# Minibinder mutants against a class III ribonucleotide reductase

The target was the large subunit of the class III (anaerobic) ribonucleotide reductase from Lactobacillales, possibly a single domain of it.

Target sequence: MIALEEKITILPTLFVEKRDGRRVVFDVDKIDKALHKAADKVMDVTPLVEKRLNALTERIVTEIHSRFPQGVKIYEIQNIVEHELLEAKEYALAEEYITYRTQRDFERSKSDRYQL

Starting binder sequence: DTEAFLREAEEIAREGDYLRLRLAVLAFLRSIRKGNERIREAIYAAFDRSRGRPDDPRFLARLLTEALESA

The predicted pose of the binder on its target:
């Protein structure tokens, strides 16, 4: 929705601390893309569904800025996404997002054993 | 079968494998039929609460046990 993009654009800049210690500018589009990726796997993304995803993105972004105005870590973002999906009772989306996150974390833990 | 799932969850938790426990929970959720909405909601509530101690599989296992035994 037009209002979502305008509200998010006026928020102050927020930095994300990556796992390797780098700090990057928080990108709302990554939240939107993550929700759409999960939605594509579990439902038909109609205009009504799109409106729901945009509302979820707005809630998530607002919560991140409220709780972590001085900077946020990746796992903190992911925890907020999981919570907001479950709070909204978006169980199909939550299950897909949690599965994706958990498998990526599991694969990363196996990669860390190779000491690169 | 909730009893079998909880025994598996406790065993994984004793091994200290939080990620494997999360995968086991997701597999159980996929195995539940539509008519078990009460059980599904209990599991999701336990998942949400577990984020307070995200690297503690025993905490998640305890939450799962409490939730499913009251459901």

None of these binders was made or assayed; all structures and effects on binding are computed predictions.

## Helix 2 and the start of helix 3

The first mutant, carrying p.Leu19Met and p.Leu29Met in binder helix 2, underperformed the starting design in silico. Binder Leu19 had rested against target Asp105 and Phe106, while Leu29 only grazed target Glu95. The mutant could not be placed reliably, and neither methionine could be singled out as the cause.

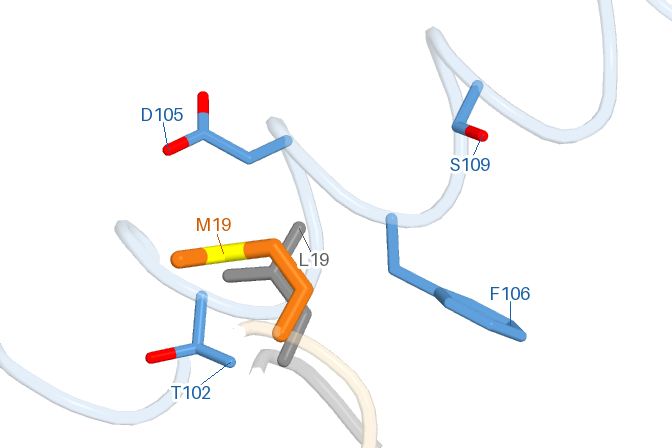
Binder p.Leu19Met beside target Thr102, Asp105 and Phe106, with the old side chain gray, the new one orange and target residues blue. Only one of the repeated predictions is pictured each time, with dashes for its possible hydrogen bonds; the text follows the consensus of the predictions, so the two can differ.

Combining p.Leu19Glu with p.Arg40Glu, in helix 3, also gave a mutant that underperformed in silico. Its placement was uncertain. Glutamate might have been repelled by target Asp105 at position 19, or by target Glu95, which binder Arg40 had lightly touched.

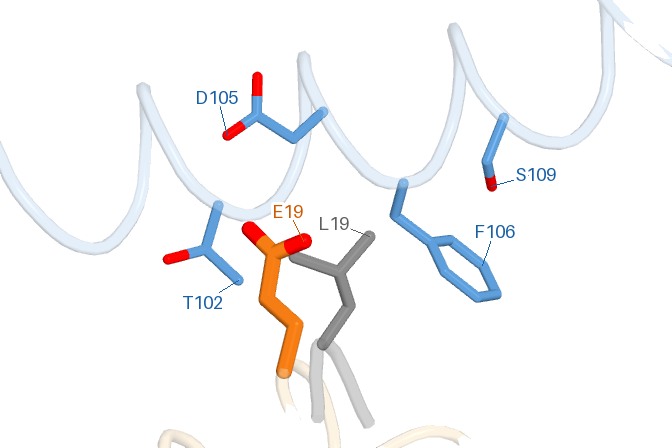
Binder p.Leu19Glu near target Asp105 and Phe106, overlaid on the earlier design's pose.

With p.Tyr44His in helix 3, the mutant roughly matched the incumbent in silico. Histidine kept the tyrosine's contacts with target Leu86 and Tyr91 and added a hydrogen bond to target Glu95. Several like-charge pairings elsewhere disappeared, yet no net benefit followed, and Tyr44 stayed.

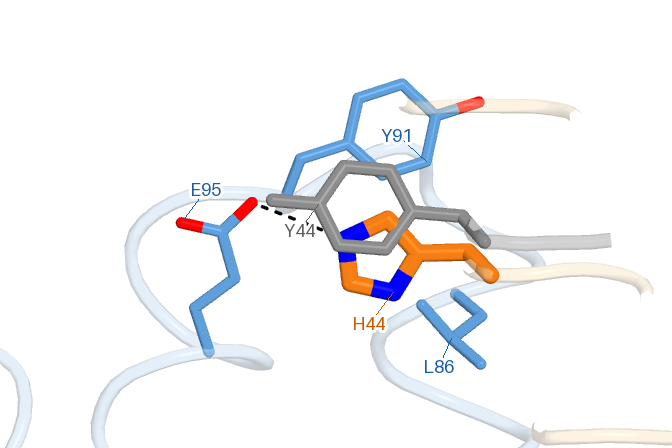
Binder p.Tyr44His with target Leu86, Tyr91 and Glu95.

In silico, p.Arg22Tyr in helix 2 underperformed. Binder Arg22 had formed a salt bridge with target Glu82 and a hydrogen bond to Thr102, despite lying near the target's positive Arg101. The mutant had no dependable pose, plausibly because neutral tyrosine could not replace the salt bridge.

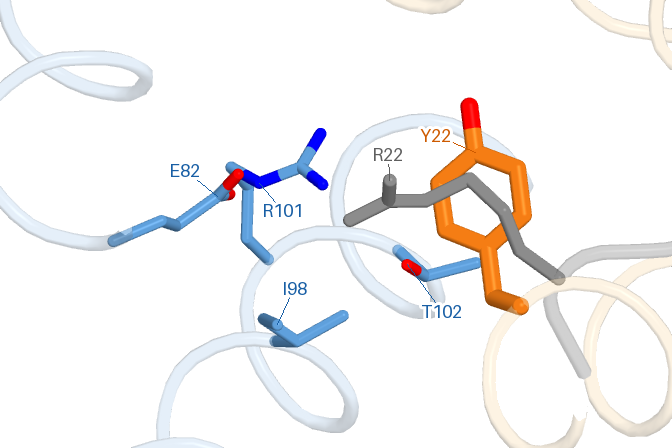
Binder p.Arg22Tyr with target Glu82, Arg101 and Thr102.

## Helix 3

The p.Glu41Asp mutant underperformed the incumbent in silico. Binder Glu41 had leaned on target Tyr91. Aspartate keeps the charge but is shorter and less favorable in helices; either difference might explain why the complex could not be modelled with confidence.

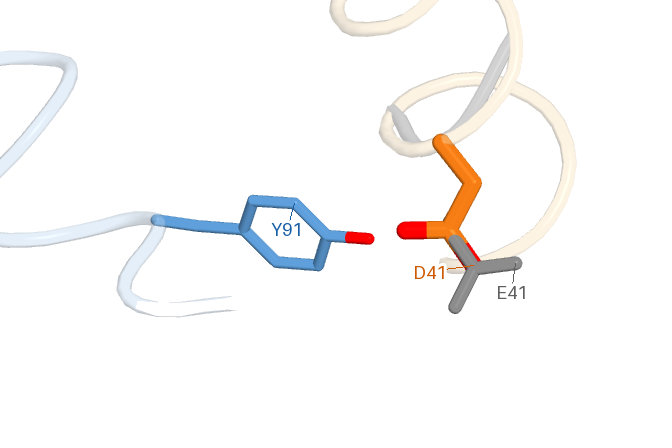
Binder p.Glu41Asp near target Tyr91, superposed on the earlier design's pose.

Introducing p.Tyr44Val produced a mutant that underperformed in silico. No trustworthy binding mode emerged. A small, branched valine probably could not span target Leu86 and Tyr91 as the tyrosine and histidine rings had.

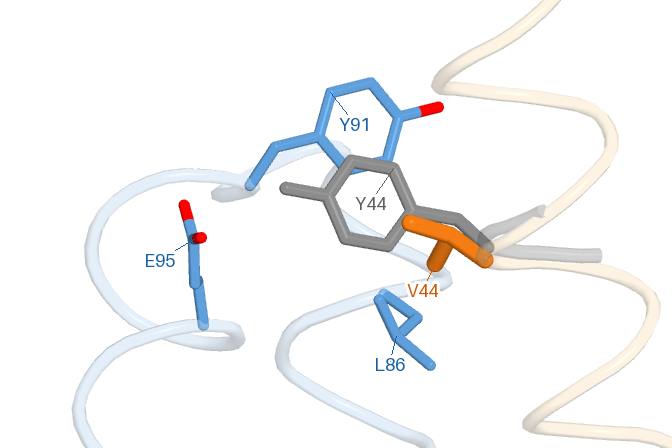
Binder p.Tyr44Val near target Leu86 and Tyr91, placed on the earlier design's pose.

The p.Arg51Tyr mutant outperformed the starting design in silico by a wide margin and became the incumbent. Binder Arg51 had touched target His83 while sitting near the like-charged target Arg67. Tyrosine lay against target Asn79, Glu82 and His83 and hydrogen-bonded to Glu82. Binder Tyr44 also gained a hydrogen bond to target Glu95. The broader ring contact and new bonds probably mattered more than charge relief alone, since the Arg67 pairing had also vanished with p.Tyr44His, to no advantage.

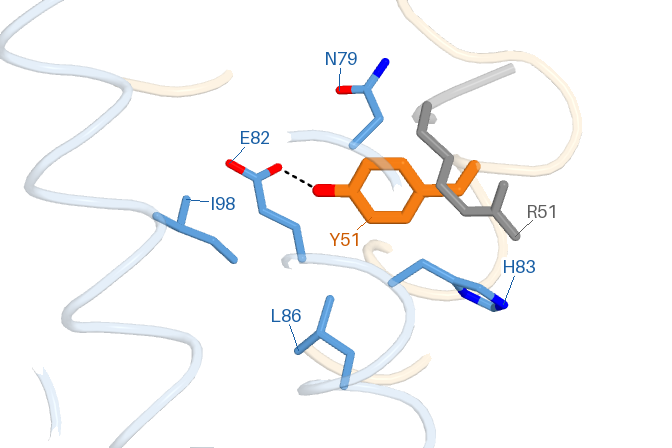
Binder p.Arg51Tyr with target Asn79, Glu82, His83 and Leu86.

On this background, p.Tyr44His greatly underperformed in silico. Histidine still reached target Leu86, Tyr91 and Glu95, so its own contacts did not explain the drop. Nearby, however, binder Phe47 lost target Leu86, and binder Asp48 exchanged a snug contact with target Glu87 for a like-charge pairing. A mutation tolerated earlier was apparently costly once Tyr51 was present.

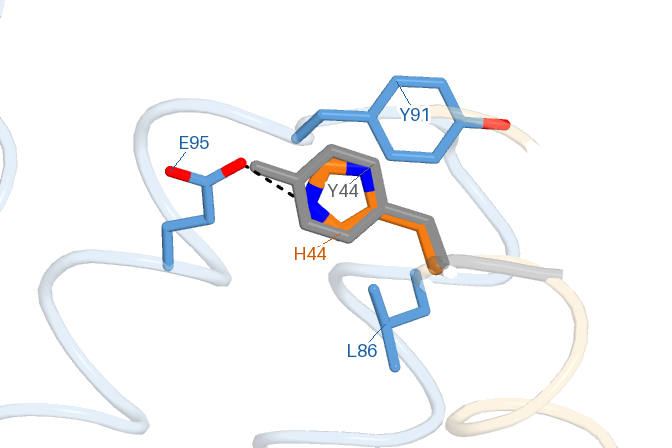
Binder p.Tyr44His alongside target Leu86, Tyr91 and Glu95.

## Helix 2 and the loop after helix 3

Together, p.Arg22Lys and p.Phe28Glu in helix 2 outperformed the incumbent in silico, and both were carried forward. Binder Lys22 kept the salt bridge to target Glu82, while arginine's hydrogen bond to target Thr102 and its proximity to Arg101 were lost. Position 28 made no lasting target contact before or after. Target Glu95 switched partners, releasing binder Arg40 and Tyr44 and forming a salt bridge with binder Arg33. Reduced repulsion may have helped, but neither mutation was tried alone.

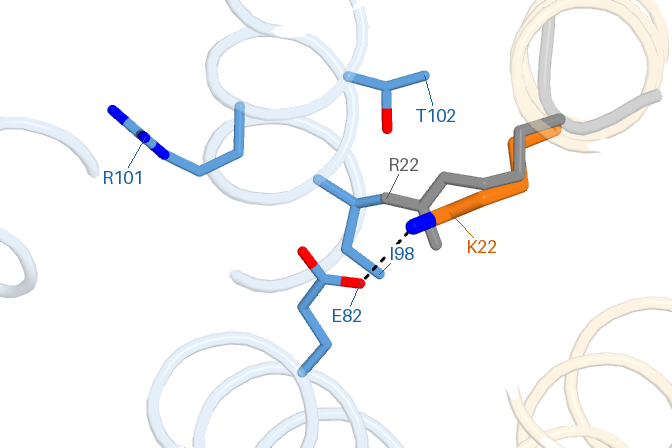
Binder p.Arg22Lys with target Glu82, Arg101 and Thr102.

The mutant bearing p.Leu19Thr and the loop mutation p.Asp55Glu markedly underperformed in silico. Binder Leu19 had covered target Thr102, Asp105 and Phe106, whereas threonine reached only Thr102. Position 55 merely brushed target Tyr75 in both designs. The binder shifted, and its Arg33 lost the salt bridge to target Glu95.

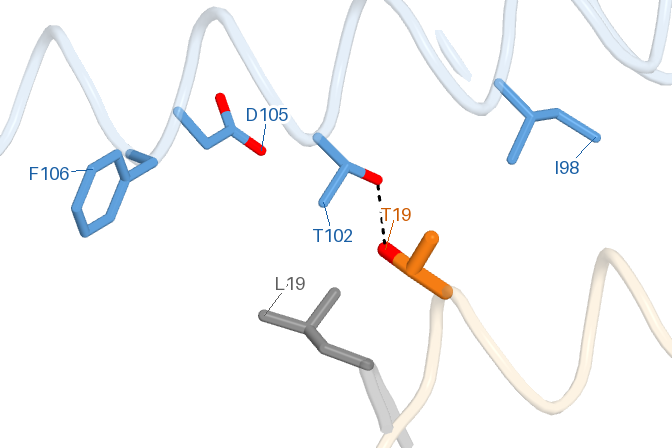
Binder p.Leu19Thr with target Thr102, Asp105 and Phe106.

Alone, p.Leu19Thr also underperformed heavily in silico, so it sufficed for a large loss. Threonine hydrogen-bonded to target Thr102, but the binder moved, its Leu23 leaving target Thr102 and Phe106 and its Leu26 leaving target Ile98. Leucine's nonpolar bulk and shape seemed more valuable here than an added polar bond.

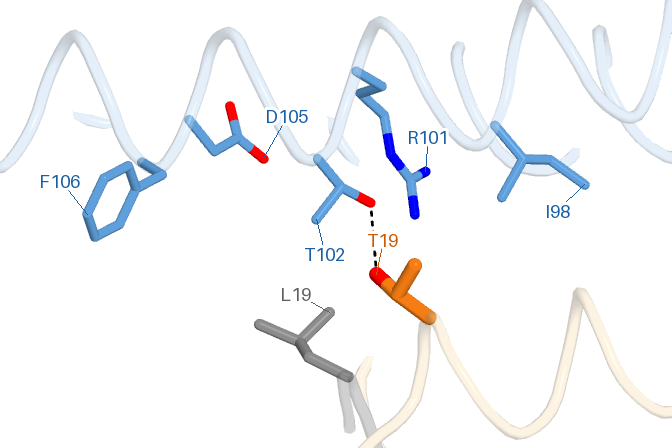
Binder p.Leu19Thr among target Ile98, Arg101, Thr102, Asp105 and Phe106.

## The aromatic face of helix 3 and its neighbors

Pairing p.Tyr44His with p.Leu60Phe, in helix 4, gave a mutant that underperformed severely in silico. Its position on the target was unresolved. Binder Leu60 had no persistent target contact, so phenylalanine might have disturbed the fold, although His44 alone had already been costly alongside Tyr51.

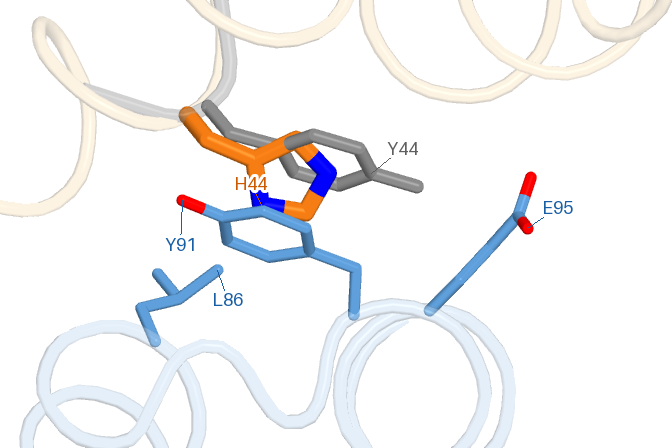
Binder p.Tyr44His near target Leu86, Tyr91 and Glu95, overlaid on the earlier design's pose.

The double mutant p.Tyr44Phe and p.Tyr51Phe underperformed in silico by a large margin. Each mutation removed a hydroxyl. Binder Phe44 retained target Leu86 and Tyr91, while Phe51 lost both the hydrogen bond to target Glu82 and the contact with Asn79. This suggested a role for the Tyr51 hydroxyl, without isolating it.

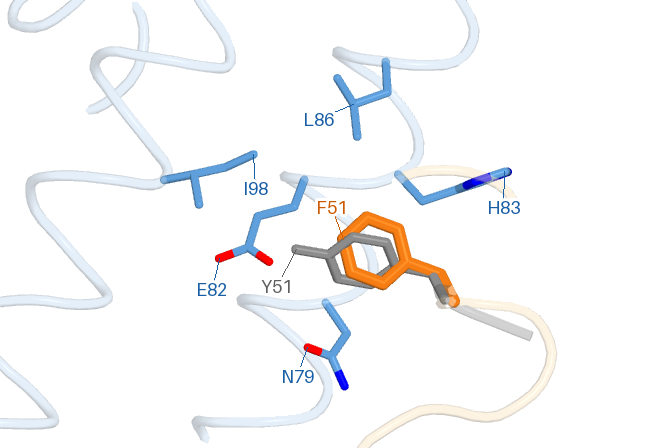
Binder p.Tyr51Phe with target Asn79, Glu82, His83 and Leu86.

Applied alone to the incumbent, p.Tyr44His substantially underperformed in silico. Histidine held target Leu86 and Tyr91 and hydrogen-bonded to the latter, but the binder slid, costing its Leu23 and Leu26 their contacts with target Thr102, Phe106 and Ile98. The larger tyrosine may have helped hold the Tyr51-containing interface in register.

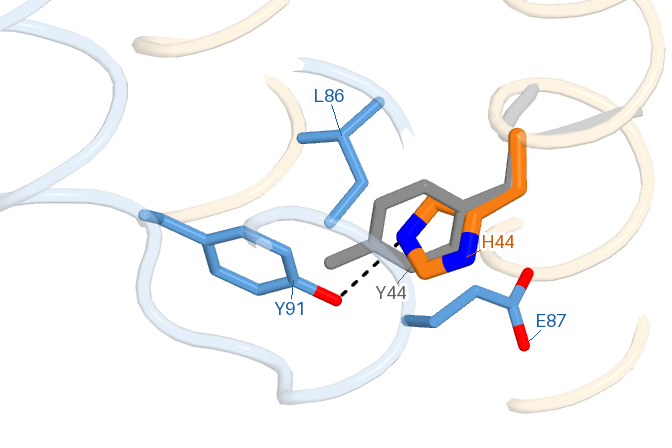
Binder p.Tyr44His with target Leu86, Glu87 and Tyr91, the old binder superposed on the new pose.

In silico, the combination of p.Lys22Tyr and p.Asp48Glu greatly underperformed. No reliable complex was obtained. Tyrosine again removed the charge that paired with target Glu82. Binder Asp48 had hydrogen-bonded to target His83 while touching Leu86 and Glu87, a site that the longer glutamate might have fitted poorly. Either mutation could have been responsible.

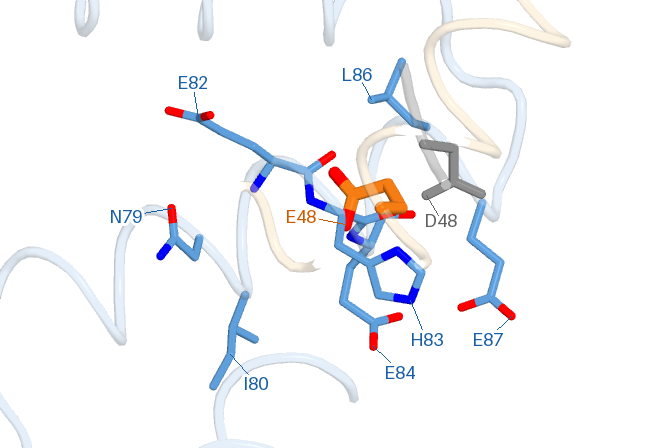
Binder p.Asp48Glu near target His83, Leu86 and Glu87, placed on the earlier design's pose.

A mutant with p.Tyr44Phe and p.Phe47His strongly underperformed in silico. In an altered pose, binder Phe44 traded target Tyr91 for Glu87, and His47 traded target Ile98 for Glu82. Polar histidine may have suited the nonpolar Leu86 and Ile98 patch less well than phenylalanine, though the two effects were not separated.

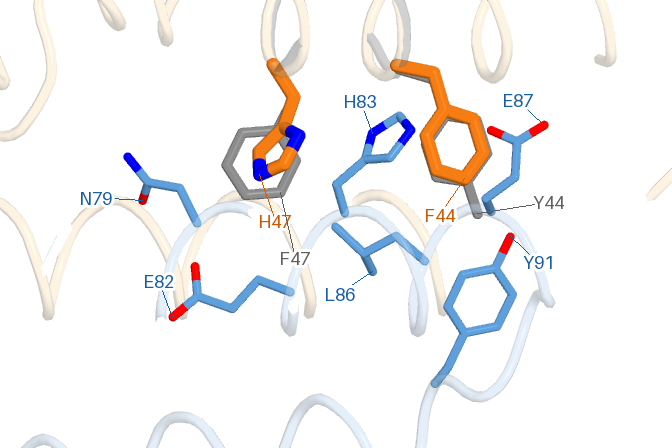
Binder p.Tyr44Phe and p.Phe47His with target Glu82, Leu86, Glu87 and Tyr91, the old binder overlaid on the new pose.

## Helix 2 and its adjoining loop

With p.Leu23Met and p.Arg33Glu, the mutant underperformed the incumbent by a wide margin in silico. Binder Leu23 had contacted target Thr102, Gln103 and Phe106, but methionine retained only Thr102. Reversing the charge at loop position 33 abolished the salt bridge to target Glu95. Both losses plausibly contributed.

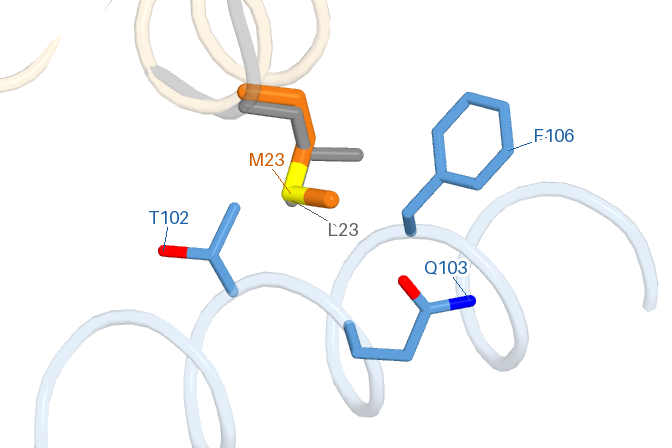
Binder p.Leu23Met with target Thr102, Gln103 and Phe106.

## The interface as a whole

The best design carried p.Arg22Lys, p.Phe28Glu and p.Arg51Tyr. It far outperformed the starting binder in silico, and its interface was predicted with confidence.

Final binder sequence: DTEAFLREAEEIAREGDYLRLKLAVLAELRSIRKGNERIREAIYAAFDRSYGRPDDPRFLARLLTEALESA

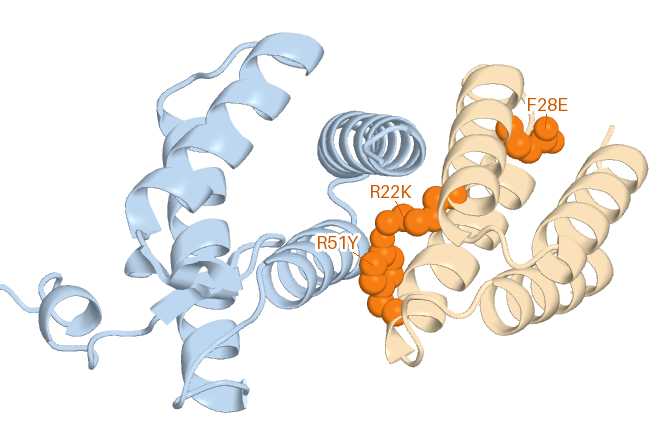
The final complex, with the target pale blue, the binder pale orange and side chains differing from the start as orange spheres.

The predictions favored a binder that covered the target's helical surface with nonpolar and aromatic side chains. On binder helix 2, Leu19, Leu23 and Leu26 spanned the target from Glu95 to Phe106. On helix 3, Tyr44 met target Leu86 and Tyr91, Phe47 met Leu86 and Ile98, and Asp48 hydrogen-bonded to His83. The clearest predicted gain came from tyrosine at binder position 51, which lay along target Asn79, His83 and Leu86 and hydrogen-bonded to Glu82. Positive side chains at binder positions 22 and 33 complemented target Glu82 and Glu95.

The predictions disfavored threonine at binder position 19, tyrosine at 22, aspartate at 41, and valine at 44, as well as histidine at 44 once Tyr51 was present. Evidence against mutating positions 23, 33, 47 and 48, or removing the Tyr51 hydroxyl, came only from double mutants and was less certain.